Designing a minibinder against a Kurthia acetyltransferase domain protein

The target, an acetyltransferase domain protein from Kurthia: MRIRVLTKEDTQIYRELRLQALEHSPTAFAASYEEEVTYEPHYFENFLNNQNHIVFGAFEKEQLVGMVTLKTNTRLKLRHIASLKGIYVHQDYQGEGISKPIIAAAIMRAKELRCEQIHLKVNVKNQIAKGVYTSFGFEIIGMEKDILKMPNHQYIDEYHMALYFDEWDEA

The starting binder, a 76-residue minibinder: DIDRDIEIEAEKAKTPADSAAIVLSFLSDELGKDGKSLRAVIDRGQRILDYLKKKNGDGVPTFSFDDLRKLAAALR

Co-folded model of the target and the binder:
């Protein structure tokens, strides 16, 4: 397995894995497959070309099989904070430990950029993902009740988790 | 001295963010091997960091030994 940063040249494979994520894990994302399947390729190209998005991809035999977005801030009061978004592993490669290395790469990059905190949100029912984030030192700092309303009228609660590098350095 | 494979991957780096990806690619591979100790993984991580510092000049990553130890432990 090889990890690298995606660029605009990866637009097609990024779009393909992104749409798989929205279709097969709809309770993990605010965006929906029905919305993004109609987007022009330029939408995905612009996402990858945005200077505040760093997308790490995991590859098996030149196939993109995992991804995470490190989202940074340009506002002066917020430049010390980054977020993890869009975490997904290809359906045929799940359970193979692929998510941990790409999450680790995003954490490492955030520290290199001198971020002081990393934030993420995770479905409260996703105990496996919560366990992974806890293993990296993320803490639950809140819960957002009914933050997603699904088409079947079920609601999703999300934990808000954060990694504080001053505490991480002390451990 | 740095491994040939690491040198080849480092030559493909397009942005400073690729340094984190390079380090984690090799740490993940090493931790997947039977009989590898955390010390052996960290020693290899140090050689990768030294190589990247030489290659990148300005903006060289400021990762500590402890940073690599924590990441390697979490990957376990």
């Amino acid at each position: 397995m090889r990890i690298r940063v995606l660029t605009k040249e990866d637009t097609q494979i990024y779009r393909e894995l992104r749409l798989q994520a929205l279709e097969h894990s709809p309770t993990a994302f605010a965006a929906s497959y029905e919305e993004e399947v109609t987007y022009e390729p330029h939408y995905f190209e612009n996402f990858l070309n945005n200077q505040n998005h760093i997308v790490f991809g995991a590859f098996e035999k030149e196939q993109l099989v995992g991804m995470v977005t490190l989202k940074t801030n340009t506002r002066l009061k917020l430049r010390h904070i980054a977020s993890l978004k869009g975490i997904y592993v290809h359906q045929d490669y799940q359970g193979e430990g692929i998510s941990k290395p790409i999450i680790a790469a995003a954490i490492m990059r955030a520290k290199e950029l001198r971020c002081e905190q990393i934030h993420l949100k995770v479905n409260v029912k996703n105990q496996i993902a919560k366990g992974v984030y806890t293993s990296f030192g993320f803490e639950i700092i809140g819960m957002e009740k009914d933050i997603l309303k699904m088409p079947n009228h079920q609601y999703i609660d999300e934990y808000h988790m954060a990694l504080y590098f001053d505490e991480w350095d002390e451990a | 001295d740095i491994d040939r494979d690491i040198e080849i991957e480092a030559e493909k780096a397009k942005t400073p963010a690729d340094s984190a990806a390079i380090v984690l690619s090799f740490l993940s591979d090493e931790l997947g091997k039977d009989g590898k100790s955390l010390r052996a993984v960290i020693d290899r991580g140090q050689r990768i960091l030294d190589y990247l510092k030489k290659k990148n000049g300005d903006g060289v990553p400021t990762f500590s030994f402890d940073d690599l130890r924590k990441l390697a432990a979490a990957l376990r």

The site on the target combines a helix bearing Lys100, Pro101, Ala104, Ala105, Met108 and Arg109 with strand residues such as Ile3, Arg4 and Phe56, and a flank around Phe136 and Trp168. The binder meets it mainly through its second and fourth helices. All structures and effects described here are computed by a structural model, and although plausible, none has been measured. Each variant carries one replacement and is compared with the template, the best design up to that point.

1. What happens on changing binder leucine 24 to methionine? Predicted affinity increases, and this variant becomes the template. Both side chains, on the second helix, lie against the target's Ala104, Ala105 and Met108, so the list of partners does not explain the gain. Methionine is unbranched and flexible, and may fit this nonpolar surface more closely.

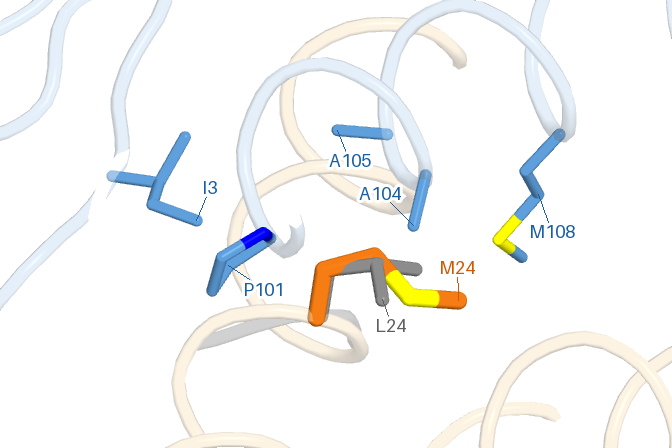
Leucine 24 (gray, old side chain) to methionine (orange, new), with the target's Ala104, Ala105 and Met108 in blue. Throughout, dashed lines are the polar contacts of just the one model drawn; the text goes by what most predictions agree on, which may be fewer bonds.

2. What does alanine 21 to isoleucine do, a turn earlier on that helix? Predicted affinity decreases sharply. Isoleucine meets the same target residues as alanine, Ile3, Arg4 and Phe56, but binder Ala17 leaves Phe56 and binder Glu9 stops resting against the target's Arg2. The likely reading is that the helix lies too close to the strands here to admit a larger side chain.

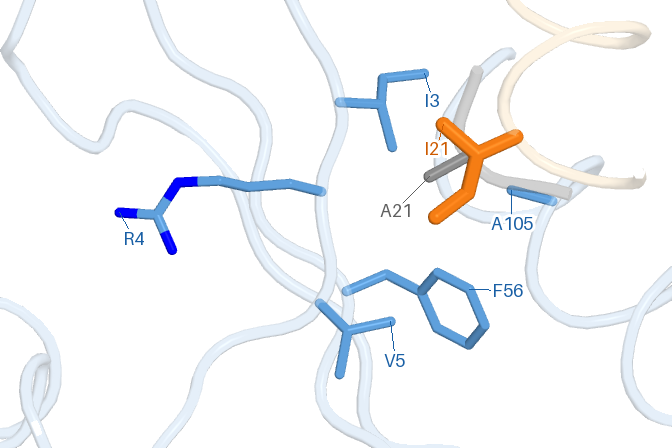
Alanine 21 to isoleucine, with the target's Ile3, Arg4 and Phe56.

3. How does alanine 74 to lysine fare, on the fourth helix? Predicted affinity decreases. Alanine touches the target's Phe136 and hydrogen bonds through its backbone to Lys100, whereas lysine keeps no steady contact. The binder shifts, and its Ala20 and Phe63 come away from the target's Met108. A long, positive side chain may be unwelcome so near Lys100.

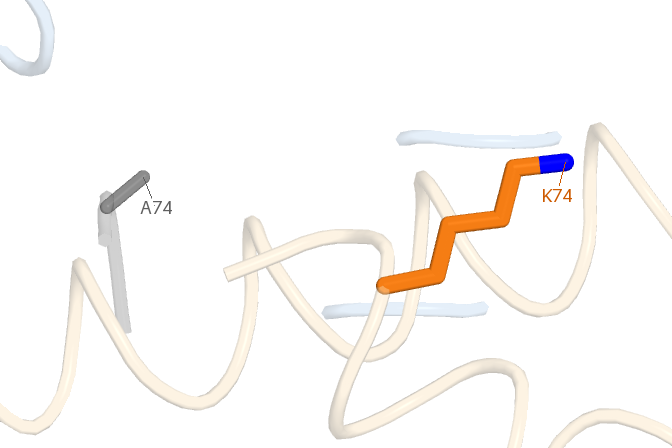
Alanine 74 to lysine, with the old binder laid onto the new pose and no target residue close enough to draw.

4. What follows from alanine 17 to tyrosine, early in the second helix? The variant's predicted affinity decreases. Alanine touches the target's Phe56 and Arg109, and tyrosine keeps only Arg109, although binder Ala20 picks up Ala105 and Arg109. The ring probably cannot fit where the methyl group sits beside Phe56.

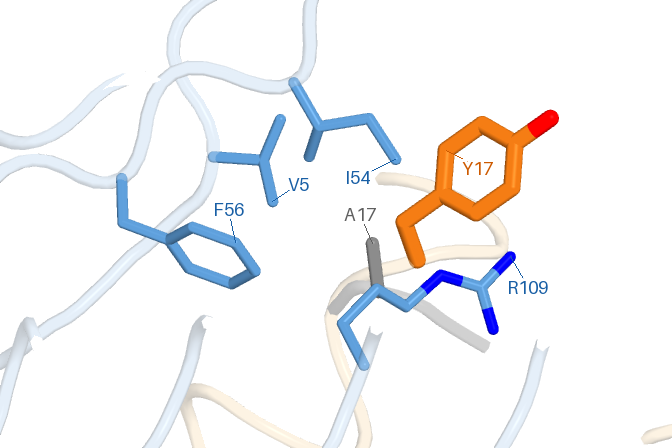
Alanine 17 to tyrosine, with the target's Phe56 and Arg109.

5. Does lysine 70 to histidine make a difference? Predicted affinity is essentially unchanged, so the template keeps lysine. From the fourth helix, either residue leans on the target's Trp168 and hydrogen bonds to its backbone. This suggests that the position does not depend on lysine's full positive charge.

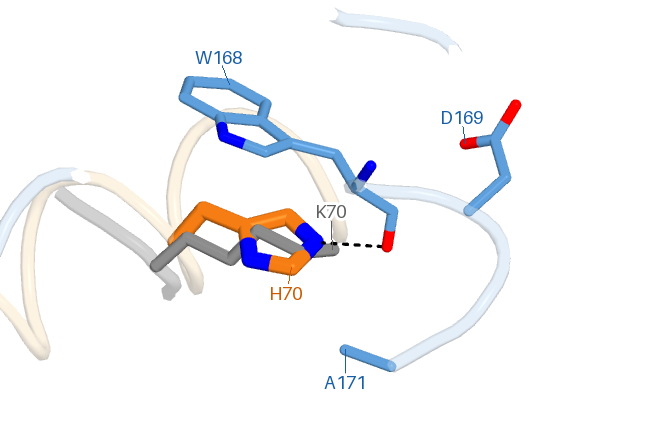
Lysine 70 to histidine, with the target's Trp168, Asp169 and Ala171.

6. What about methionine 24 to proline? Here predicted affinity decreases. Proline still reaches the target's Ala104, Ala105 and Met108, but binder Ala20 loses Met108 and binder Ala21 loses Arg4, while new contacts form elsewhere. Proline lacks the backbone NH that a helix uses for hydrogen bonding, so it may distort this stretch as well as fill less space.

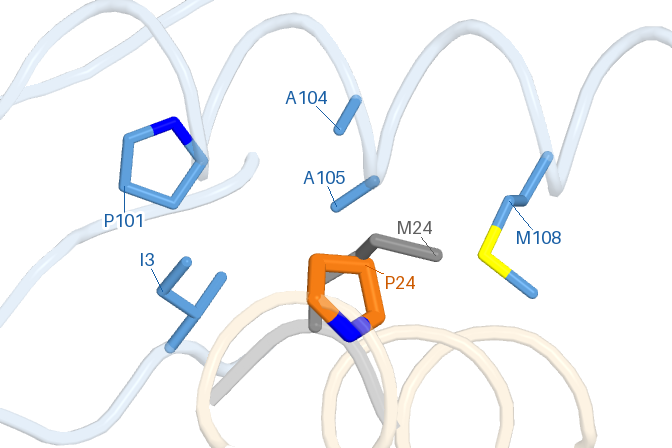
Methionine 24 to proline, with the target's Ala104, Ala105 and Met108.

7. How does the binder respond to alanine 21 to leucine? There is a large decrease in predicted affinity. Where alanine nestles against the target's Ile3, Arg4 and Phe56, leucine leaves the model unable to place the binder reliably. Leucine favors helices and branches farther from the backbone than isoleucine, so size is probably the difficulty they share.

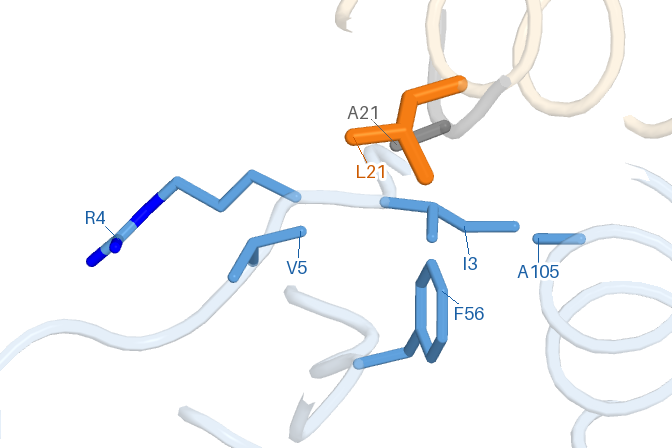
Alanine 21 to leucine, with the target's Ile3, Arg4 and Phe56.

8. What comes of serine 28 to leucine, farther along the second helix? Predicted affinity decreases. Serine touches the target's Pro101, and leucine keeps that contact while adding Met1. Binder Phe63 gains the target's Glu112, but binder Ala17 loses Phe56. Extra bulk at this end may disturb how the rest of the helix lies.

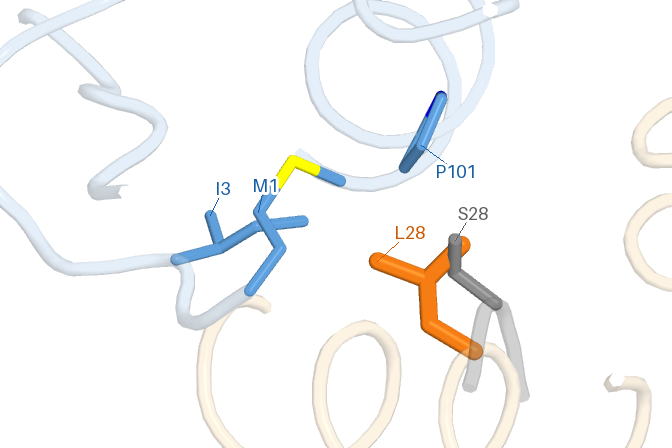
Serine 28 to leucine, with the target's Met1, Ile3 and Pro101.

9. What is the effect of alanine 21 to phenylalanine? Predicted affinity decreases greatly. The template's arrangement, with alanine against the target's Ile3, Arg4 and Phe56, gives way to an uncertain placement. Aromatic rings often pair well, but there appears to be no room for one beside Phe56.

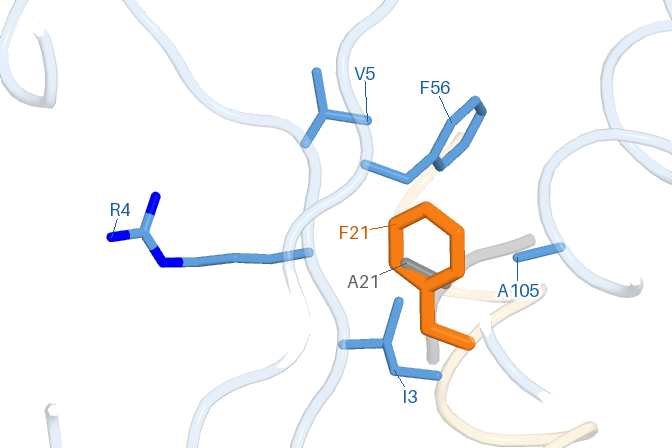
Alanine 21 to phenylalanine, with the target's Ile3, Arg4 and Phe56.

10. Where does aspartate 29 to tryptophan lead? It leads to a decrease in predicted affinity. On the second helix, aspartate only grazes the target's Met1, and tryptophan finds no lasting partner. Binder Glu9 also stops lying against the target's Arg2. The contacts say little about the cause, though a large ring left unburied would offer no benefit.

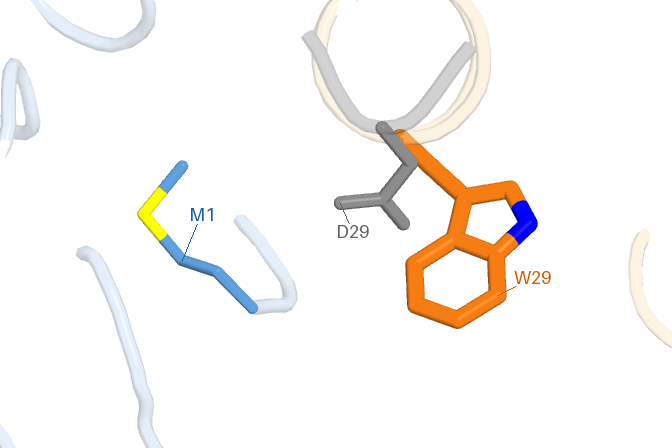
Aspartate 29 to tryptophan, with the target's Met1.

11. What does the model make of lysine 70 to tyrosine? Predicted affinity decreases. Tyrosine still touches the target's Trp168 and adds Phe136, but its hydrogen bonding moves from the backbone of Trp168 to that of Phe136 and Gly137. Next door, binder Leu71 loses the target's Ile107. Since histidine keeps the Trp168 bond and is tolerated, that bond may matter more than added ring contact.

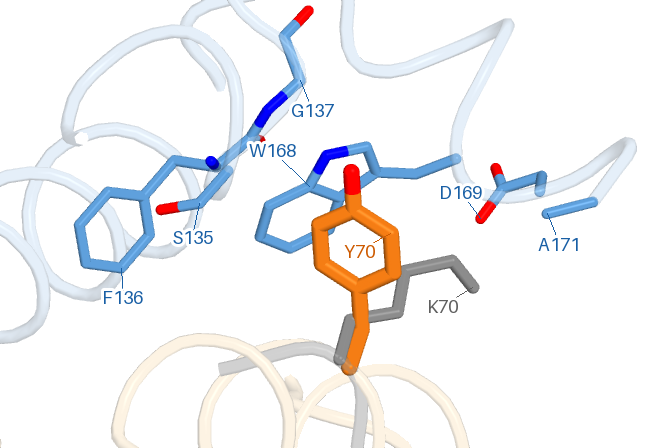
Lysine 70 to tyrosine, with the target's Phe136, Gly137 and Trp168.

12. How does valine 23 to alanine turn out? With this replacement, predicted affinity decreases. Valine, on the second helix, rests on the target's Met108, which alanine scarcely reaches. Binder Leu71 also loses the target's Ile107. The shorter side chain probably leaves Met108 less well covered.

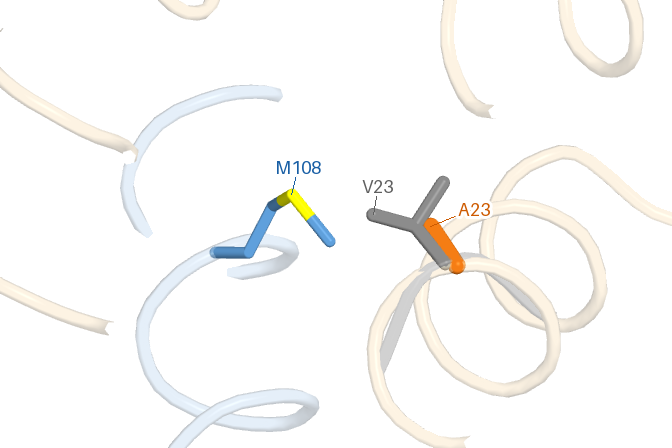
Valine 23 to alanine, with the target's Met108.

13. What results from alanine 21 to tyrosine? Predicted affinity decreases steeply. No dependable binding arrangement emerges to replace alanine's fit against the target's Ile3, Arg4 and Phe56. Isoleucine, leucine, phenylalanine and tyrosine differ in shape and polarity but are all larger than alanine, which points to crowding.

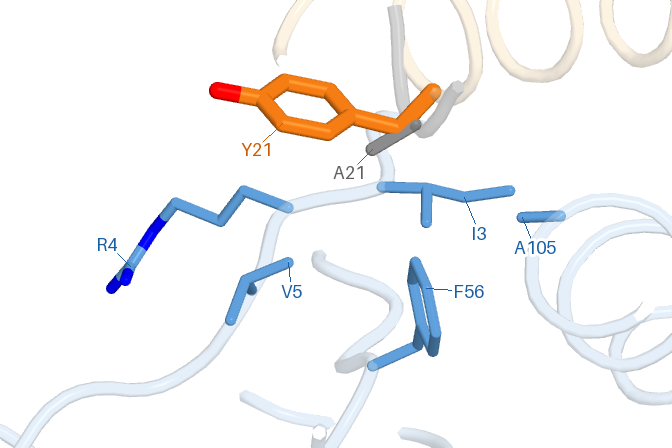
Alanine 21 to tyrosine, with the target's Ile3, Arg4 and Phe56.

14. What happens with leucine 75 to alanine, near the end of the fourth helix? The decrease in predicted affinity is large. Leucine lies on the target's Lys100 and Pro101, and with alanine the model cannot settle on a position for the binder. Lysine's hydrocarbon stem and proline's ring offer a nonpolar surface, where leucine plausibly anchors this helix.

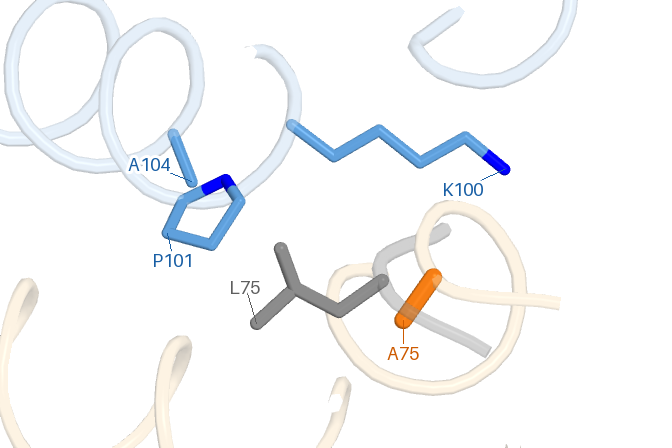
Leucine 75 to alanine, with the target's Lys100, Pro101 and Ala104.

15. What does alanine 20 to isoleucine do, on the second helix? Predicted affinity increases, and the variant becomes the template. Alanine touches only the target's Met108, while isoleucine spans Ala105, Met108 and Arg109, apparently filling spare room along the target helix. Binder Val23 gives up Met108, but binder Pro16 now meets the target's Glu112, and binder Asp29 and Lys70 hydrogen bond to the backbone of the target's Met1 and Asp169, respectively.

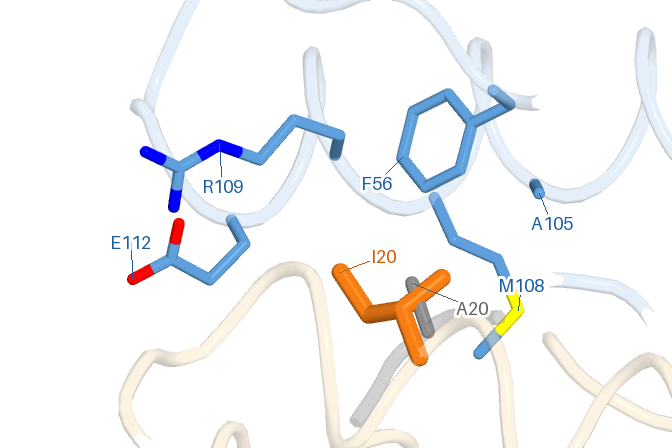
Alanine 20 to isoleucine, with the target's Ala105, Met108 and Arg109.

16. How does proline 16 to asparagine compare? Predicted affinity decreases. Both residues touch the target's Glu112, and asparagine adds a hydrogen bond to it, while binder Glu9 no longer rests on the target's Arg2. An exposed hydrogen bond competes with water and may earn little, whereas proline's rigidity may steady the start of the second helix.

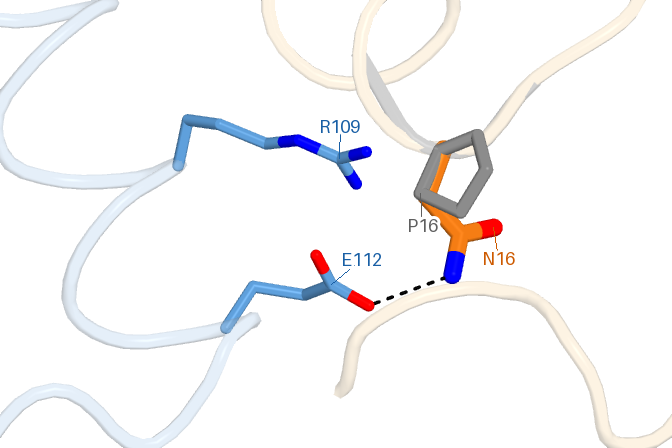
Proline 16 to asparagine, with the target's Arg109 and Glu112.

17. What follows from serine 28 to tryptophan? This variant's predicted affinity decreases. Tryptophan keeps serine's contact with the target's Pro101 and adds Met1, Ile3, Ala58 and Ile98. However, the binder moves, its Pro16 leaving the target's Glu112 and its Ala17 leaving Phe56. As with leucine here, the wider reach seems to come at the cost of the fit at the other end of the helix.

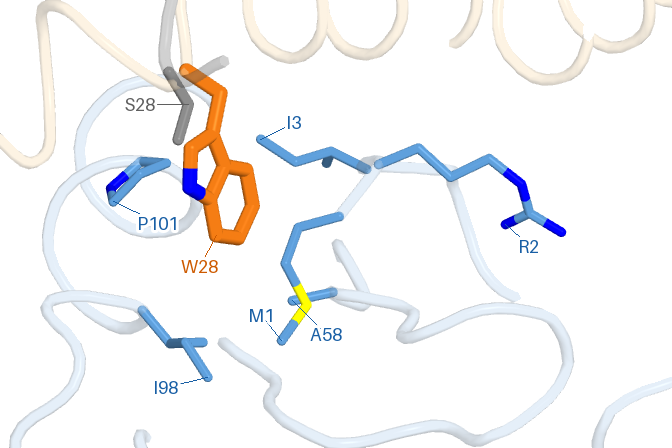
Serine 28 to tryptophan, with the target's Met1, Ile3, Ala58, Ile98 and Pro101.

The best design carries two replacements, leucine 24 to methionine and alanine 20 to isoleucine. Its predicted affinity is far above that of the starting binder, and its interface is modelled with confidence.

Its sequence: DIDRDIEIEAEKAKTPADSIAIVMSFLSDELGKDGKSLRAVIDRGQRILDYLKKKNGDGVPTFSFDDLRKLAAALR

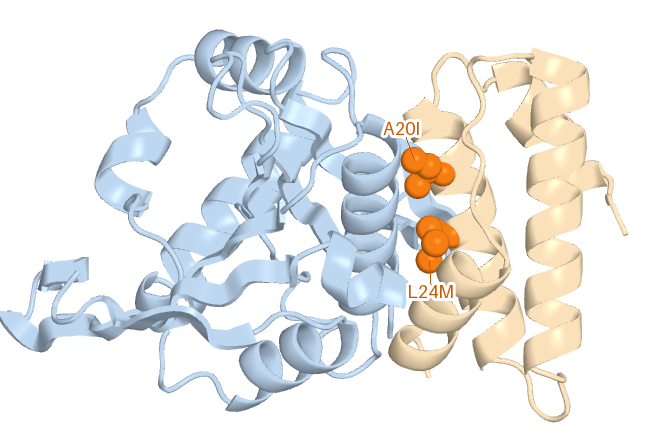
The final complex, with the target in pale blue, the binder in pale orange and the changed side chains as orange spheres.

What, then, does this target want from a binder? The predictions favor nonpolar side chains of substantial size along the target helix: isoleucine at binder position 20, methionine at 24, and leucine at 75 against the target's Lys100 and Pro101. Valine is preferred to alanine at 23, at least while position 20 is alanine. Binder Phe63, Asp67 and Leu71 also contribute contacts, and Glu9 forms a salt bridge with the target's Arg2, but these positions are untested.

Elsewhere the predictions favor small residues, above all alanine at 21, along with alanine at 17 and 74 and serine at 28. They accept lysine or histidine at 70, hydrogen bonded to the backbone of the target's Trp168, and favor keeping proline at 16 and aspartate at 29. They argue against bulk at the small positions, proline at 24, tyrosine at 70, and trimming binder Leu75.